Student: Here is a nanobody with its target, a putative choline kinase from Spiroplasma, each numbered sequentially along its chain.

Target: MKYKCWKKLALGITNQNYLTNNNLFVRYSLPDTAFYLDHQNEIKVLEALKTTPWTIPIVDYGFEENNFYLVSHYLTNSTTIDANNLTPSLLKEASTLLKNLWAIKIDNDVVFNPKQFLNNFKVKIKTPLVDLTGYEKTIDYQKLATPTKDLVLCHNDLNPGNFLISKNKMYLIDFEYAMYNDRLFDIGSFISETLTKQEDINLWLTFFDLSPQEKEKLAAWINYQNILWIYWATYMYQERQNPIFYDIILAKYQKLKQEGQRF

Starting nanobody: QVKLQESGGGLVQPGGSLRLSCASSVPLYFFHIMGWYRQAPGKQRELVAGIRLSGITNYADSVKGRFTISRDDAKNTVFLQMNSLTTEDTAVYYCNAERYGSYIVLEYWGQGTQVTVSS

Co-folded model of the target and the binder:
Amino acid sequence: MKYKCWKKLALGITNQNYLTNNNLFVRYSLPDTAFYLDHQNEIKVLEALKTTPWTIPIVDYGFEENNFYLVSHYLTNSTTIDANNLTPSLLKEASTLLKNLWAIKIDNDVVFNPKQFLNNFKVKIKTPLVDLTGYEKTIDYQKLATPTKDLVLCHNDLNPGNFLISKNKMYLIDFEYAMYNDRLFDIGSFISETLTKQEDINLWLTFFDLSPQEKEKLAAWINYQNILWIYWATYMYQERQNPIFYDIILAKYQKLKQEGQRF
Amino acid sequence: QVKLQESGGGLVQPGGSLRLSCASSVPLYFFHIMGWYRQAPGKQRELVAGIRLSGITNYADSVKGRFTISRDDAKNTVFLQMNSLTTEDTAVYYCNAERYGSYIVLEYWGQGTQVTVSS
Repeated sequence: MKYKCWKKLALGITNQNYLTNNNLFVRYSLPDTAFYLDHQNEIKVLEALKTTPWTIPIVDYGFEENNFYLVSHYLTNSTTIDANNLTPSLLKEASTLLKNLWAIKIDNDVVFNPKQFLNNFKVKIKTPLVDLTGYEKTIDYQKLATPTKDLVLCHNDLNPGNFLISKNKMYLIDFEYAMYNDRLFDIGSFISETLTKQEDINLWLTFFDLSPQEKEKLAAWINYQNILWIYWATYMYQERQNPIFYDIILAKYQKLKQEGQRF
Repeated sequence: QVKLQESGGGLVQPGGSLRLSCASSVPLYFFHIMGWYRQAPGKQRELVAGIRLSGITNYADSVKGRFTISRDDAKNTVFLQMNSLTTEDTAVYYCNAERYGSYIVLEYWGQGTQVTVSS
């Protein structure tokens, strides 16, 4: 092992995370995610981001026993965005980070395929825990289709923990899902994962100048990803049997039933 | 803002009962786990009871059989029924909720409500 992992962190629910004795963060990927994560593409994304001031520099990466690992500096005394610390200036800064990411160009880019990505989980689930059949039929893949000219490098996994704040500077982290996609996916992920009040959603949307057609497509993306992540959590519960994934399934399912009309 | 507001604390005689409430400004399914912690003077904050979305509960050994946690999703409220109280139960009681993300556990805390058990 190249890095002596000094302390296993209790952070995160998908990867194994460690802090080394010289203040490095190590993310160790597990085999049960290999069918849906493209770490070769992640490397290309990280290389394209290496000179940006709004990402954390990568110290090293590689494969150990066919499992991908990533090493970065550990930002001490950092916080994240969540619903309790939102301000208009934090929302504007988050929107600026997304626009900066969407402007990055990568050769030989990988494009997100929403039907295939969802199906990758669905075919591996042996025992569904909630009934998604009616909800899955509401996904309008024709509406989600995105012309090549509109594809940008998206994060594709925006949750509050992926925005770090240290010394009044915001960083975007965790690019394991990053690939070319519709920017509306990222805008919708932030709404779904972070925002609880309509006033904050309205403010968030002002930073992107969306047309009525784009707002309809945004709603379609929010519907898709709310269903997608239940399939993901069901697969993860099946493989890991960690009760936190069952909590995630139930939380997202109840949200899907009650908040599908909020936007 | 996500807010958790406790109520129902107060002064009670040993052997008595109190019911604490924690009202949430957002639906309870926003959180993955909710619970109650307490902190007595000069002591560390300790877990009292937790409840998952599934309804599965857990309790500290010192309160098992005497305390019951429950949730009412329609009212966005979590309750702690405290029976057979003793002076060792005197503390500030805090509502807590957790939401899990990729690299973070987001925690939400109420401001606390005082419970005093004395003759």

How does the nanobody sit?

Tutor: Its CDR1 and CDR2 lie mainly along the target's helical stretch from P243 to E259, where nanobody R52 forms a salt bridge with D247. CDR3 reaches toward target I13, E193, N159 and D82. All structures and binding effects here are computed predictions, not experimental findings.

Student: The first candidate is R52S/G101S/S102H. Besides R52's salt bridge, G101 grazes target I13 and N159, and S102 hydrogen-bonds to I13, D157 and N159. Might it be expected to bind more poorly?

Tutor: Yes, far poorer binding is expected, with no reliable pose. Losing the salt bridge or crowding the CDR3 tip could each be responsible.

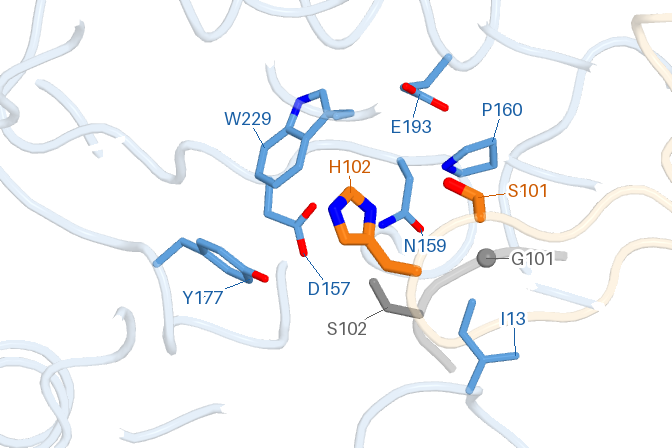
Nanobody S102H and G101S, overlaid on the earlier pose near target I13, D157 and N159, with old side chains gray, new ones orange and target residues blue. Dashes in these pictures mark polar contacts in a single prediction; the discussion ignores those that don't recur across predictions.

Student: H32 rests against target D247 and I248, and S102 makes those hydrogen bonds. If the parent sequence acquires H32Y/S102Y, which way does binding move?

Tutor: Sharply downward, most likely. The model cannot place this candidate with confidence. Tyrosine may be too bulky for the serine's polar niche, though the two changes are confounded.

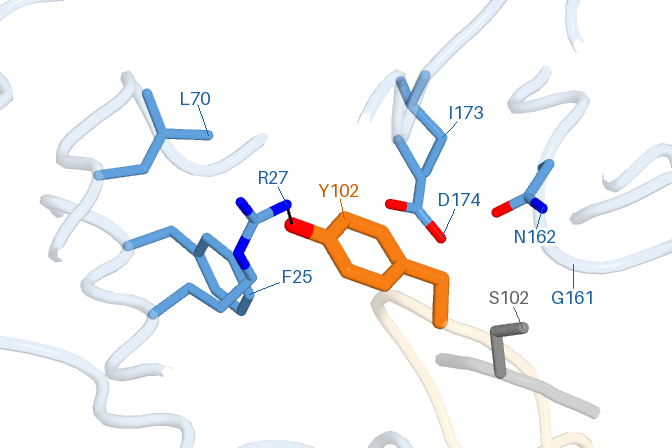
Nanobody S102Y beside target F25, R27, I173 and D174.

Student: Y29 lies along target Q254, K255 and Q258 and hydrogen-bonds to E259. R99 pairs with E193, and L106 touches D82 and P160. What consequence does Y29H/R99K/L106G have?

Tutor: Predicted binding becomes much weaker, again without a dependable pose. Each change shortens a contacting side chain, so the blame cannot be assigned.

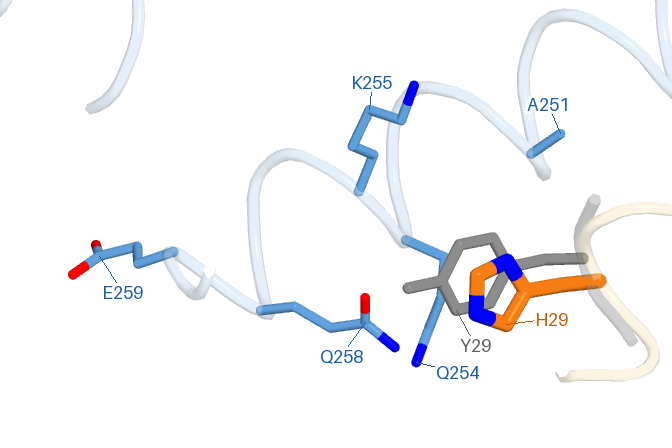
Nanobody Y29H near target Q254, K255, Q258 and E259.

Student: F30 touches target T196, I104 touches T80 and G161, and L106 meets D82 and P160. Does F30W/I104V/L106Y weaken binding?

Tutor: No, it is predicted to strengthen it, and this becomes the parent sequence. W30 covers T194 as well as T196, while V104 only brushes its neighbors. Y106 keeps leucine's contacts and hydrogen-bonds to T80 and the backbone of I81 and G161. Nanobody Y108 also gains a hydrogen bond to D82. Broader coverage and added polar contacts may both help, but no change is isolated.

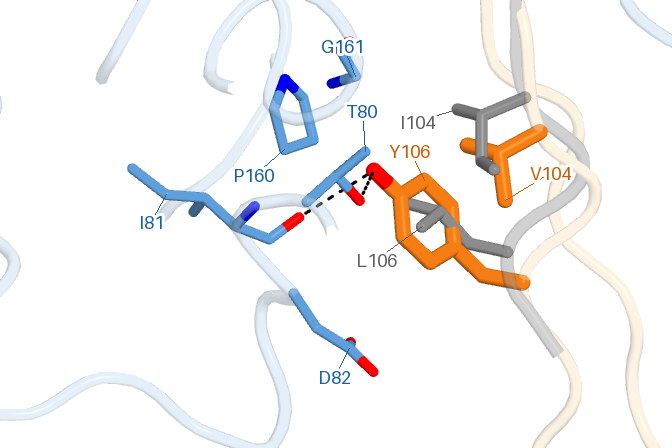
Nanobody L106Y and I104V among target T80, I81, D82, P160 and G161.

Student: Y29 lies against target Q254, K255 and Q258, and S54 against Y246. Give a verdict on Y29R/S54A: tighter, looser or the same?

Tutor: Much looser, by prediction, and no convincing pose emerges. Arginine gives up the aromatic ring and may be repelled by K255, although S54A could contribute.

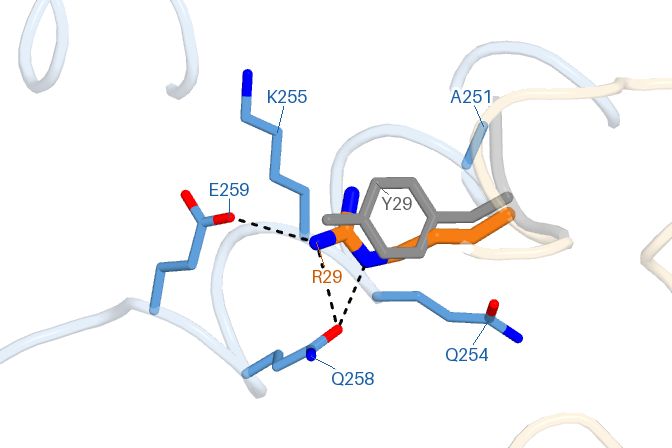
Nanobody Y29R near target Q254, K255, Q258 and E259.

Student: H32 now touches target I244, D247 and I248. Gain, loss or no change from H32Y alone?

Tutor: Essentially no predicted change, so the parent sequence stays. Tyrosine trades I244 for A251, and nanobody R52 loses some contact with D247. Either ring seems to fit, which points to S102Y as the likelier problem in the earlier pair, though the parent sequence has since changed.

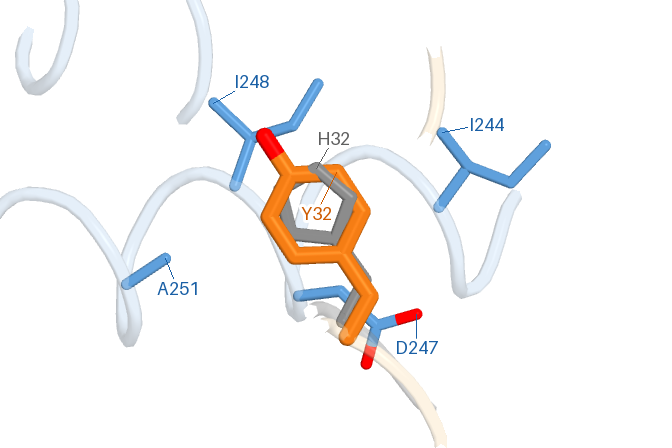
Nanobody H32Y beside target I244, D247, I248 and A251.

Student: S54 touches target Y246, while Y106 has its hydrogen bonds and meets D82 and P160. Might S54L/Y106F be expected to bind more poorly?

Tutor: Yes, much poorer binding is expected. L54 contacts L250 instead, and nanobody R52 slips off P243. F106 still meets D82 and P160 but lacks the hydroxyl for hydrogen bonding. Leucine may displace CDR2, or a large ring may suit 106 only with a polar tip.

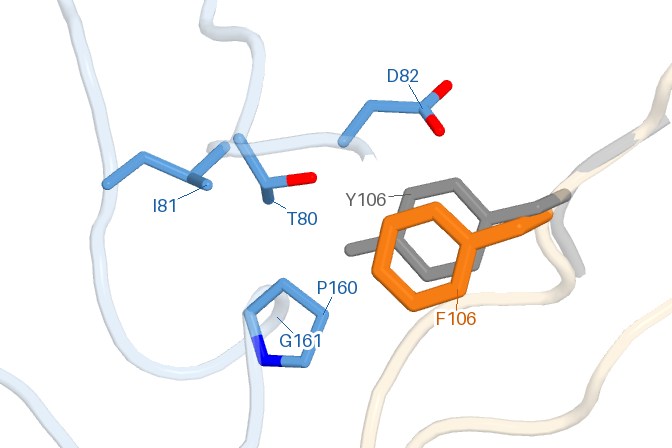
Nanobody Y106F among target T80, I81, D82, P160 and G161.

Student: Y100 leans on target I244. Suppose the parent sequence acquires Y100L: which direction does binding take?

Tutor: Downward, most likely. Leucine still reaches I244, but nanobody H32 loses I248, and Y103 loses N17 and F25. Perhaps the tyrosine ring helps shape the surrounding loops in a way leucine cannot.

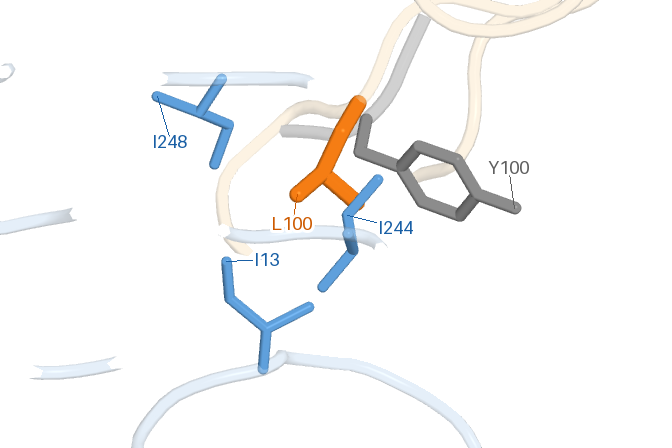
Nanobody Y100L near target I13, I244 and I248.

Student: What follows from S54G, which removes the side chain touching target Y246?

Tutor: Very little; predicted binding is about unchanged, and the change is not kept. Glycine just skims L250. Nanobody Y100 gains a hydrogen bond to D247, while R52 loses P243 and Y103 loses N17 and F25. The serine seems dispensable, and since those Y103 losses recur here, they alone probably don't explain Y100L.

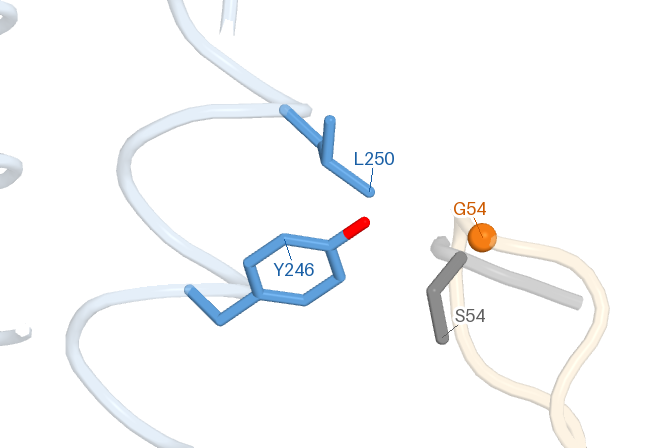
Nanobody S54G beside target Y246 and L250.

Student: L53 sits against target L250 and A251. Does L53I weaken binding?

Tutor: No, the prediction is stronger binding, and the parent sequence takes it on. Isoleucine keeps both contacts and adds D247. Branching closer to the backbone probably fits this partly hydrophobic helix face more snugly.

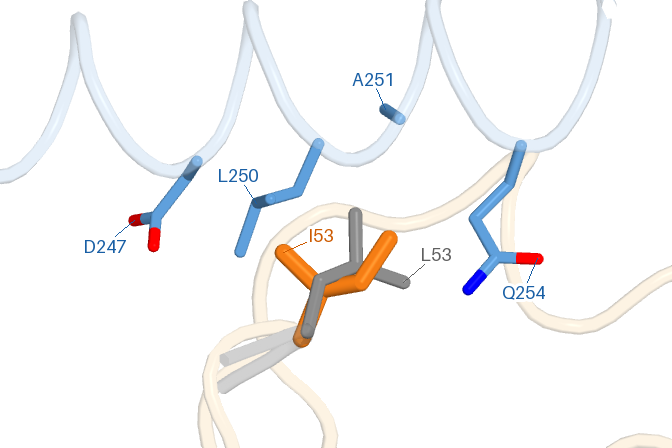
Nanobody L53I against target D247, L250 and A251.

Student: R99 forms a salt bridge with target E193. Y106 hydrogen-bonds around T80 and meets D82 and P160, and Y108 bonds to D82 and touches N84. Your verdict on R99N/Y106V/Y108H?

Tutor: Far looser, the model predicts. N99 finds no lasting partner, V106 keeps only D82, and H108 scarcely reaches it. Nanobody W30 gains K255, but V2 and Y103 lose hydrogen bonds to N84 and D174. The missing salt bridge is a plausible cause among several.

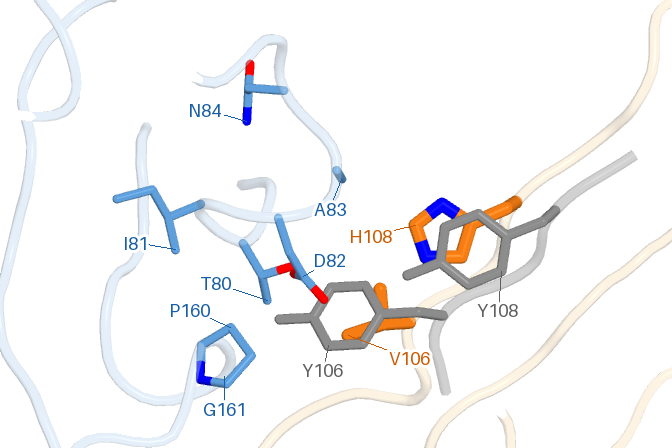
Nanobody Y106V and Y108H near target T80, D82, N84 and P160.

Student: Y29 lines target Q254, K255 and Q258 and hydrogen-bonds to E259, while W30 covers T194 and T196. Gain, loss or no change from Y29W/W30L?

Tutor: A large predicted loss. W29 stays on the helix without the E259 bond, L30 holds only T196, and nanobody V26 loses T196. The hydroxyl at 29, the broad ring at 30, or both may matter.

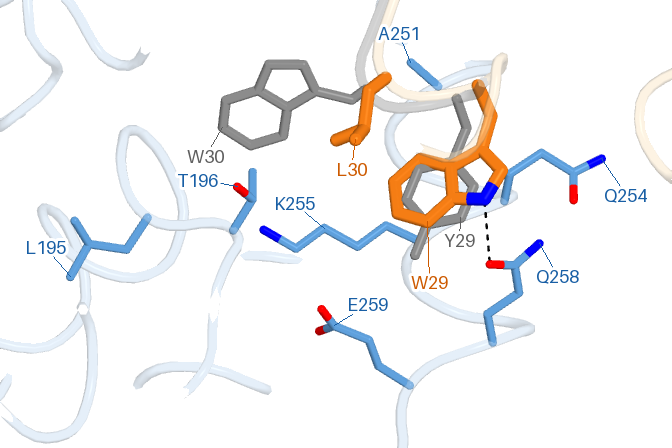
Nanobody Y29W and W30L near target T196, K255, Q258 and E259.

Student: With I53 in place, H32 touches target D247 and I248. Might H32Y now be expected to bind more poorly?

Tutor: No, binding should be similar, so histidine stays. Tyrosine again adds A251, and nanobody Y100 gains a hydrogen bond to D247. Extra contacts evidently need not improve the prediction.

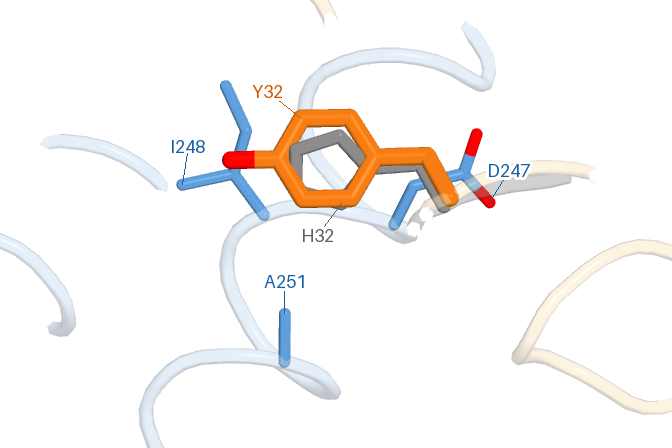
Nanobody H32Y beside target D247, I248 and A251.

Student: W30 covers target T194 and T196, I53 meets D247, L250 and A251, and V104 brushes T80 and G161. Where would W30R/I53L/V104F move binding?

Tutor: Far downward, most likely. R30 loses T194, nanobody V26 loses T196, and L53 gives up D247, while F104 touches T80 and L164. Undoing the isoleucine probably costs something, given its solo result, but the other changes' shares are unknown.

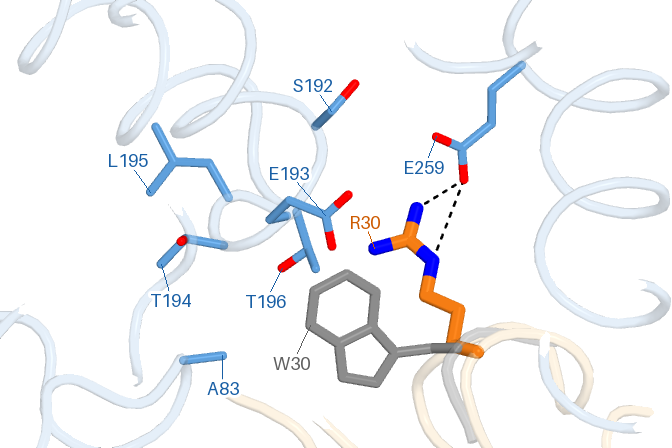
Nanobody W30R near target E193, T194 and T196.

Student: E98 has no lasting target contact, while Y106 hydrogen-bonds to T80, I81 and G161 and meets D82 and P160. What consequence does E98Q/Y106I have?

Tutor: Predicted binding becomes stronger, and both changes are kept. Q98 still has no steady partner, and I106 retains D82 and P160 without tyrosine's hydrogen bonds. Nanobody Y103 and Y108 lose bonds to D174 and D82, but Y29 gains packing against E259, H32 reaches I244, and R99 bonds to the E193 backbone. Removing a negative charge may suit this acidic surface, or isoleucine may seat the loop better. Either way, the hydroxyl at 106 is not essential.

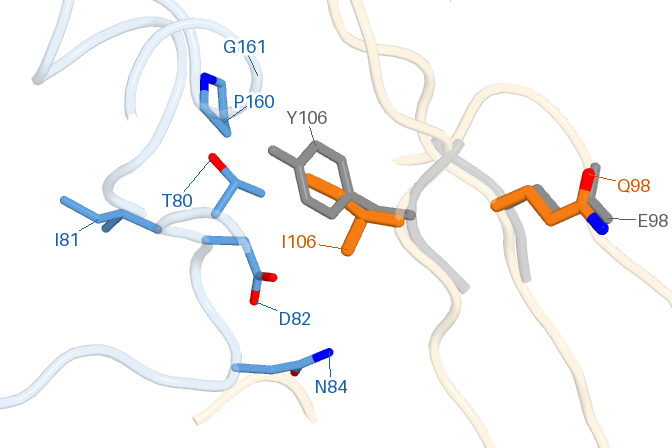
Nanobody Y106I and E98Q, shown with target T80, D82, P160 and G161.

Student: Which design is best overall?

Tutor: That last candidate, which differs from the start by F30W/L53I/E98Q/I104V/L106I. It is predicted to bind far better, with a confidently modelled interface.

Final nanobody: QVKLQESGGGLVQPGGSLRLSCASSVPLYWFHIMGWYRQAPGKQRELVAGIRISGITNYADSVKGRFTISRDDAKNTVFLQMNSLTTEDTAVYYCNAQRYGSYVVIEYWGQGTQVTVSS

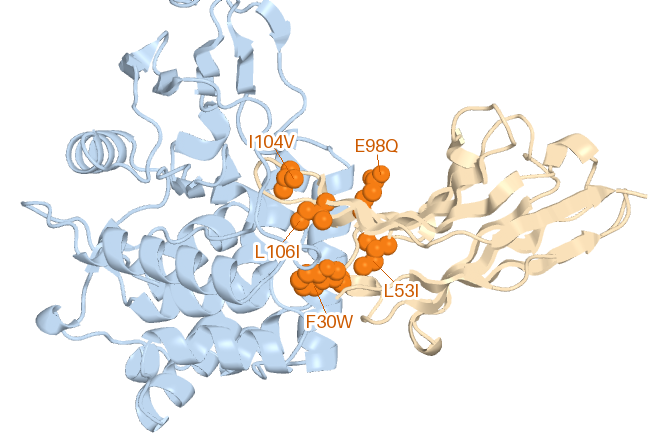
The final complex, with the target pale blue, the nanobody pale orange and side chains that differ from the start as orange spheres.

Student: So what does this target want from a binder?

Tutor: The predictions favor isoleucine at nanobody position 53, against target L250 and A251, and tyrosine over leucine at 100, against I244. Those preferences rest on single changes, as does the tolerance for histidine or tyrosine at 32 and serine or glycine at 54.

Grouped changes give less certain advice. They favor Y29 along the helix near target E259, tryptophan at 30 over T194 and T196, and arginines at 52 and 99 facing D247 and E193. They also favor a small, polar S102 near target N159, isoleucine at 106 against D82 and P160, and neutral glutamine at 98.

Avoid breaking those salt bridges, adding bulk at 54, 102 or 104, replacing Y29, or cutting 106 down to valine or glycine. Each appears only in candidates predicted to bind much more weakly, though always alongside other changes.